# Fitting a nanobody to a bacterial nucleotidyltransferase domain

The surface this nanobody covers mixes oily side chains from helices and strands with acidic and basic ones. It belongs to a bacterial nucleotidyltransferase domain-containing protein.

Target: MATIPNKIKNIIFEFINELEKNNIPIDEIFLFGSYAKGNYTPESDIDLLIVSPIFQGDIIEDKKKIRKYILKISSYLEIIPCSRKEFQKKNPFIKEITKKGLKITPSNTTFQ

Starting nanobody: EVQLVESGGGLVQAGGSLRLSCVASGITVSLALLAWYRQPPGNERDWVATIFERRRYYADSVKGRFTVSRDNAKNTLYLQMNSLEPEDTATYYCWDRSSDIWGQGTLVTVSS

Residues are numbered sequentially along each chain, not by an antibody scheme. All structures and binding effects here are computed, and none has been tested experimentally. Each variant makes its swaps on the baseline, the best design so far.

## 1. F52P/Y58F

Problem: Binder F52, in CDR2, rests against target I59, while its Y58 grazes target K37. Is F52P/Y58F predicted to bind more strongly or more weakly than the baseline?

Solution: Much more weakly, with no reliable pose. Proline removes an aromatic ring and may distort the loop, though the swaps cannot be judged separately.

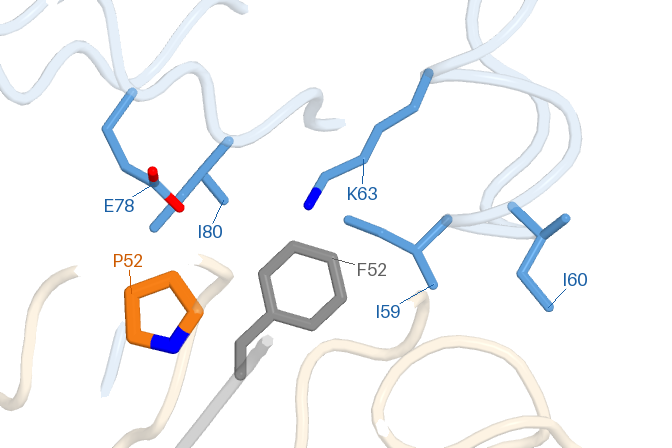
F52P near target I59, K63 and I80, with the old side chain gray, the new one orange and target residues blue. Only one of the repeated predictions is pictured each time, with dashes for its possible hydrogen bonds; only those that persist from model to model count as bonds in the text.

## 2. F52R/D100V

Problem: F52R replaces the same ring, and D100V replaces a CDR3 aspartate that brushes target K89. Does predicted binding increase, decrease or stay unchanged?

Solution: It decreases sharply, again without a trustworthy pose. Arginine plausibly sits poorly between oily I59 and positive K63 on the target.

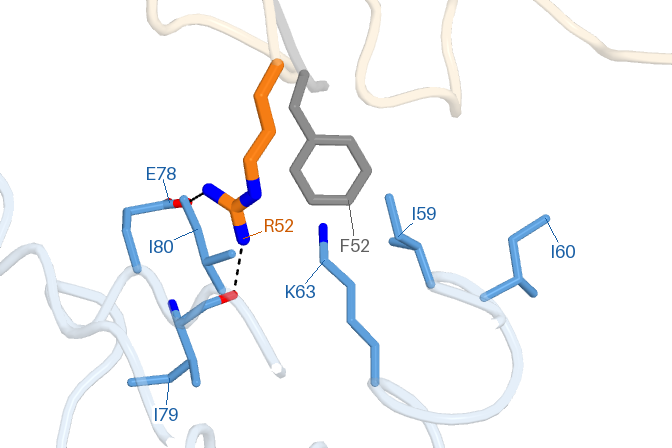
F52R near target I59, K63 and E78.

## 3. F52Y

Problem: F52Y adds a hydroxyl to the ring touching target I59. Does it weaken predicted binding?

Solution: No, binding is about unchanged. Y52 packs against target I59 and I80 and hydrogen-bonds to K63, but the extra contacts bring no clear benefit. The starting design remains the baseline.

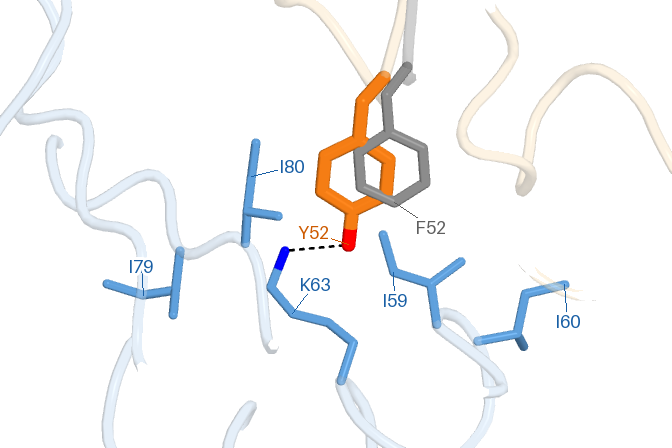
F52Y near target I59, K63 and I80.

## 4. Y57W/D100E

Problem: Binder Y57, in CDR2, lies against target F32 and D47, hydrogen-bonding to the latter. Its D100 hardly reaches target K89. How does Y57W/D100E compare with the baseline?

Solution: It is predicted to bind far better and becomes the baseline. W57 keeps tyrosine's contacts, E100 forms a salt bridge with K89, and binder R97 now touches target F93. A broader ring and a longer acid could both contribute.

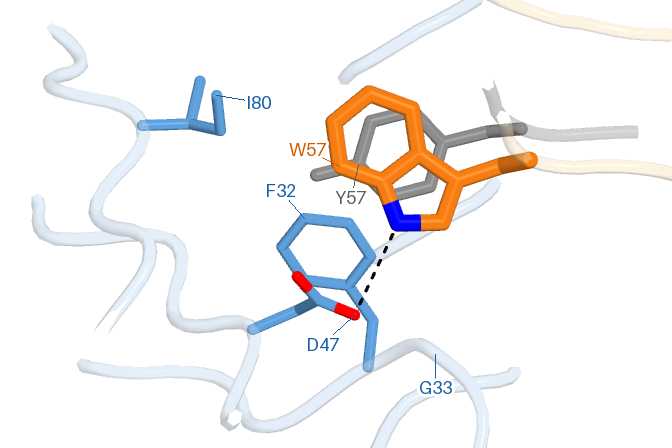
Y57W near target F32, D47 and I80.

## 5. F52Y

Problem: Binder F52 now touches target I59 and I80. Does F52Y on this baseline give a stronger or a weaker predicted binder?

Solution: A weaker one. Y52 keeps both contacts but makes no hydrogen bond to target K63, and binder R97 leaves target F93. An unpartnered hydroxyl may carry a cost in this setting.

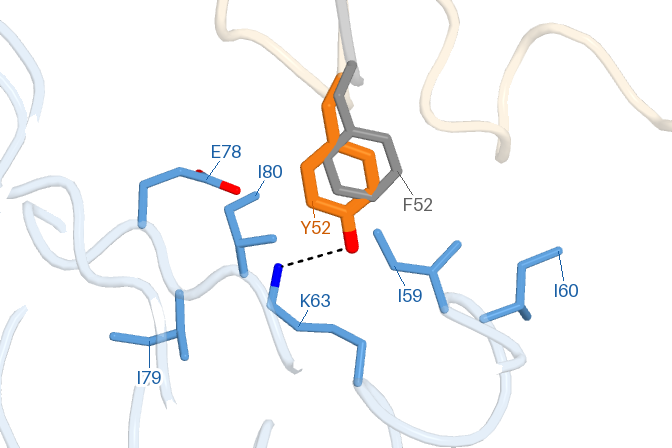
F52Y near target I59, E78 and I80.

## 6. T50M/R97M

Problem: Binder T50 (CDR2) and R97 (CDR3) both touch target F93. R97 also pairs with target E86 and hydrogen-bonds to the P81 backbone. Is predicted binding increased, decreased or unchanged by T50M/R97M?

Solution: Essentially unchanged, so the baseline stays. Both methionines pack against F93, and binder E53 gains a salt bridge with target R67. These contacts may offset the loss of arginine's polar bonds.

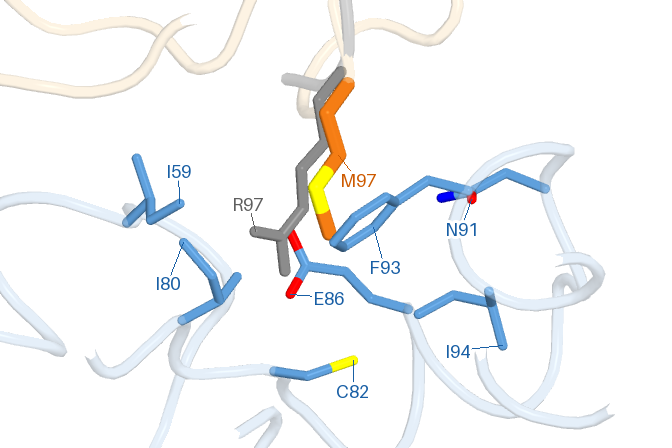
R97M near target E86, F93 and I94.

## 7. R54N/R97N

Problem: Binder R54, in CDR2, forms salt bridges with target D45 and E78, while its R97 reaches target P81, E86 and F93. Does R54N/R97N weaken predicted binding?

Solution: Yes, greatly. N54 has no lasting contact, and N97 only skims target E86 and N91. Short, neutral asparagine seems to replace neither the reach nor the charge of arginine.

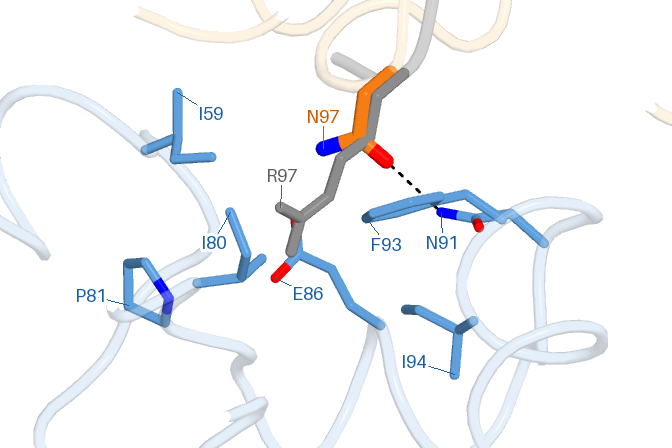
R97N near target E86, N91 and F93.

## 8. R97W

Problem: R97W puts a large ring in place of the arginine contacting target P81, E86 and F93. How does it compare with the baseline?

Solution: It is predicted to bind better and is carried forward. W97 nestles among target I59, I80, C82, E86, N91, F93 and I94, and hydrogen-bonds to E86. Tryptophan probably fills this largely oily pocket while its ring NH satisfies the acid. As a lone swap, it earns the credit.

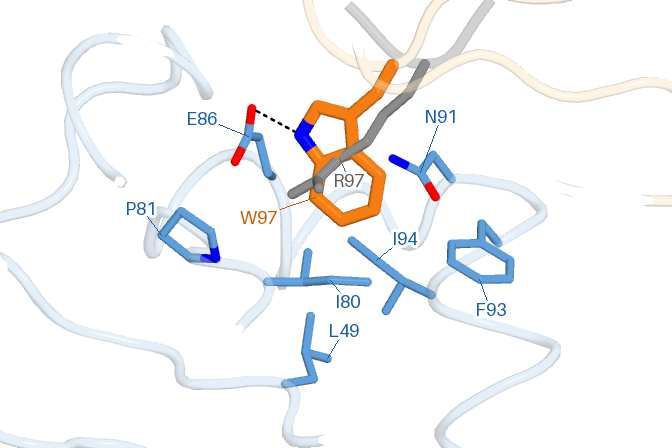
R97W near target I80, E86, F93 and I94.

## 9. W57Y/W97F

Problem: Binder W57 now covers target F32, D47, I80 and F93, and its W97 occupies the pocket by target E86. Is W57Y/W97F a stronger or a weaker predicted binder?

Solution: A much weaker one. Y57 loses I80 and F93, while F97 loses I80, C82 and the hydrogen bond to E86. The smaller rings apparently leave the hydrophobic center underfilled.

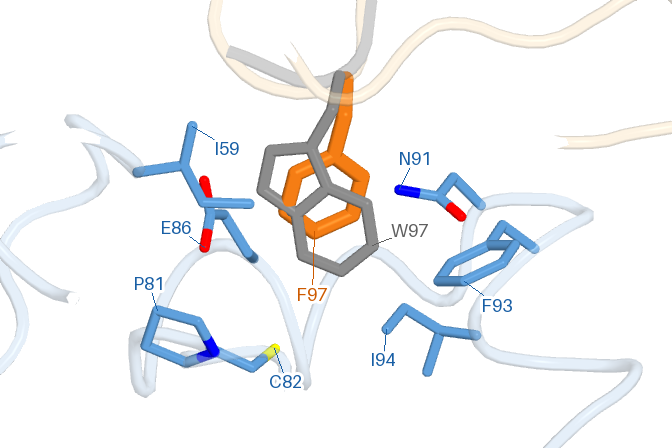
W97F near target I59, E86 and F93.

## 10. L33R/R55T

Problem: Binder L33, in CDR1, touches target I59, I80 and F93. Its R55, in CDR2, lies along target D45 and E78 and forms salt bridges with D45 and D47. Does L33R/R55T increase predicted binding, decrease it or leave it unchanged?

Solution: It decreases it greatly. R33 keeps leucine's contacts and reaches target E86 and the P81 backbone. T55 hydrogen-bonds to D47 but has no salt bridges. Lost charge pairing, a charge buried among oily residues, or both could be responsible.

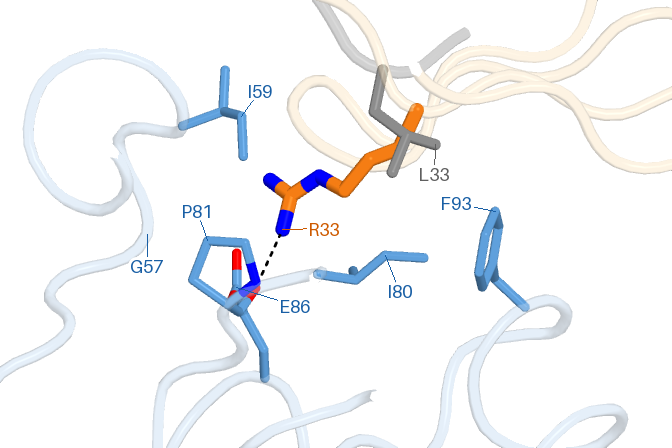
L33R near target I59, I80, E86 and F93.

## 11. T50R/E100V

Problem: Binder T50 touches target F93, and its E100 pairs with target K89. Does T50R/E100V weaken predicted binding?

Solution: No, it stays about level, and the baseline is kept. V100 gives up K89, while R50 holds on to F93 and pairs with target E96. One salt bridge may compensate for the other.

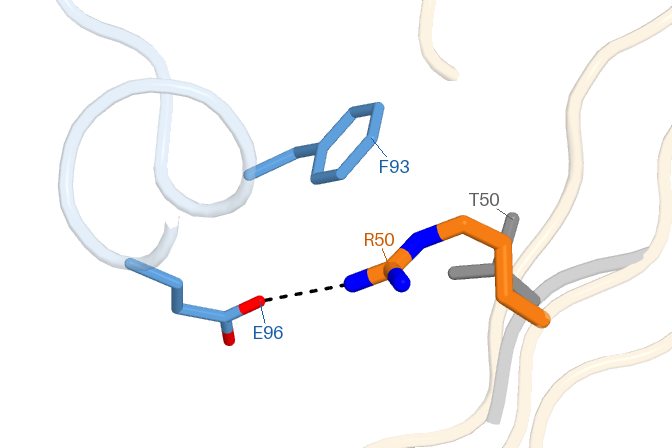
T50R near target F93 and E96.

## 12. E53D/W97N

Problem: Binder E53, in CDR2, pairs with target K63 and R67, despite the like charge of E78 nearby. Its W97 fills the pocket by target F93. How does E53D/W97N compare with the baseline?

Solution: It is predicted to bind far worse. D53 loses the salt bridges yet stays near E78, and N97 only grazes target I59, E86 and N91. Both replacements look too short.

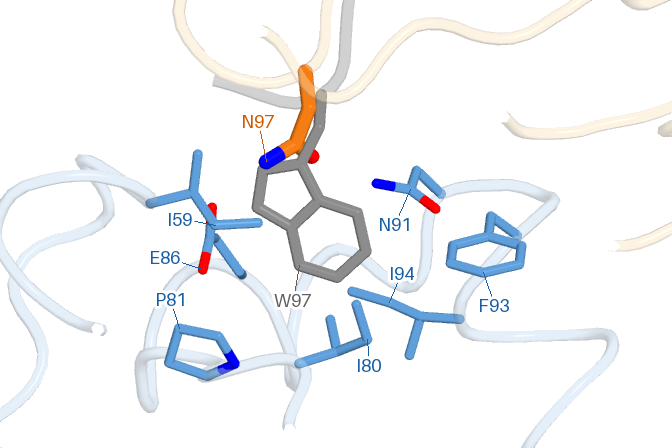
W97N near target I59, E86 and N91.

## 13. F52Y/S98N

Problem: Binder F52 rests on target I59, and S98, in CDR3, hydrogen-bonds to that residue's backbone. Is F52Y/S98N predicted to be stronger or weaker?

Solution: Stronger, and it becomes the baseline. Y52 touches target I59 and I80. N98 keeps the backbone bond, packs against target D58 and I59, and hydrogen-bonds to D58. Since F52Y alone did not help earlier baselines, N98 is a plausible source of the gain, but no variant isolates it.

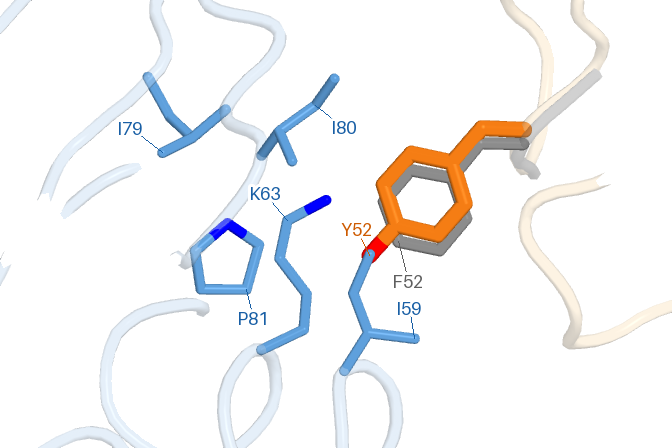
F52Y near target I59, I80 and P81.

## 14. R55H/W95H

Problem: Binder R55 pairs with target D45 and D47, while W95, in CDR3, covers target N91, P92 and F93. With R55H/W95H, does predicted binding rise, fall or hold?

Solution: It falls steeply. H55 hydrogen-bonds to target D45 and E78 without salt bridges, and H95 barely meets N91. Binder Y37 also loses its hydrogen bonds to the backbone of P92 and F93. Histidine seems to lack the charge for one site and the bulk for the other.

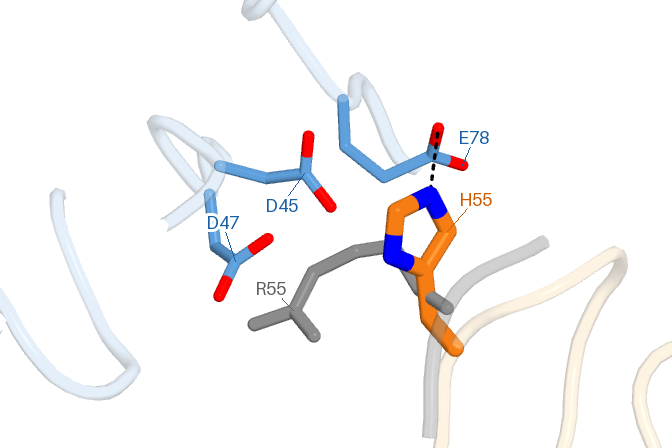
R55H near target D45, D47 and E78.

## 15. W57Y/W97K

Problem: Binder W57 and W97 both touch target I80 and F93, and hydrogen-bond to target D47 and E86, respectively. Does W57Y/W97K weaken predicted binding?

Solution: Yes, by a wide margin. Y57 retains only F32 and D47. K97 touches target I59 and pairs with E86, which evidently cannot make up for the lost packing.

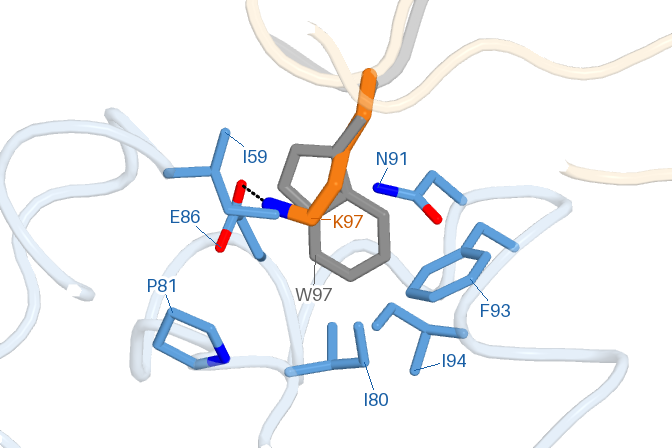
W97K near target I59, E86 and F93.

## 16. Y52W/R55Y

Problem: Binder Y52 touches target I59 and I80, and its R55 pairs with target D45 and D47. How does Y52W/R55Y compare with the baseline?

Solution: It is predicted to bind far worse. W52 spreads onto target K63, E78 and P81, but binder L33 loses target I80. Y55 hydrogen-bonds to E78, while its neighbor R54 loses its salt bridge there. Weaker charge pairing is a likely cause, and crowding by W52 may add to it.

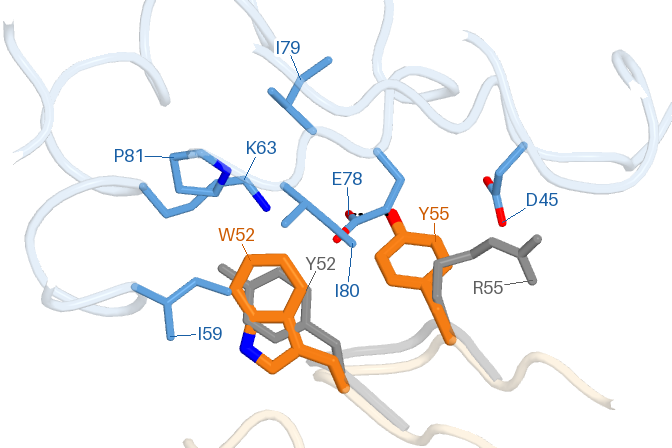
Y52W/R55Y near target D45, I59, E78 and I80.

## What this target wants

The best design is variant 13, which carries F52Y/Y57W/R97W/S98N/D100E and is predicted to bind far better than the start, with a confidently modelled interface.

Final nanobody: EVQLVESGGGLVQAGGSLRLSCVASGITVSLALLAWYRQPPGNERDWVATIYERRRWYADSVKGRFTVSRDNAKNTLYLQMNSLEPEDTATYYCWDWNSEIWGQGTLVTVSS

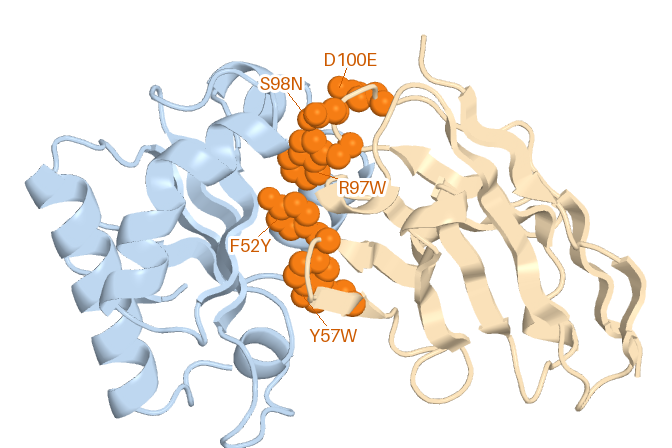
The final complex, with the target pale blue, the binder pale orange and changed side chains as orange spheres.

The predictions favor broad hydrophobic coverage of target I59, I80 and F93. Binder W97 is the clearest case, filling the pocket and hydrogen-bonding to target E86, with W57 doing a similar job by target F32 and D47. Binder L33, W95 and a phenylalanine or tyrosine at 52 complete the center, supported by framework Y37 and W47.

Around it, the models favor long, complementary charges: binder R54 and R55 facing target D45, D47 and E78, and binder E53 facing target K63 and R67. Binder N98 suits target D58 and the I59 backbone. Binder E100 pairs with target K89, though it appears dispensable when R50 reaches target E96.

The predictions argue against shrinking the tryptophans, putting proline or arginine at 52, and removing the charge at 55. Every variant that replaced R55 fared far worse, although each also carried a second swap.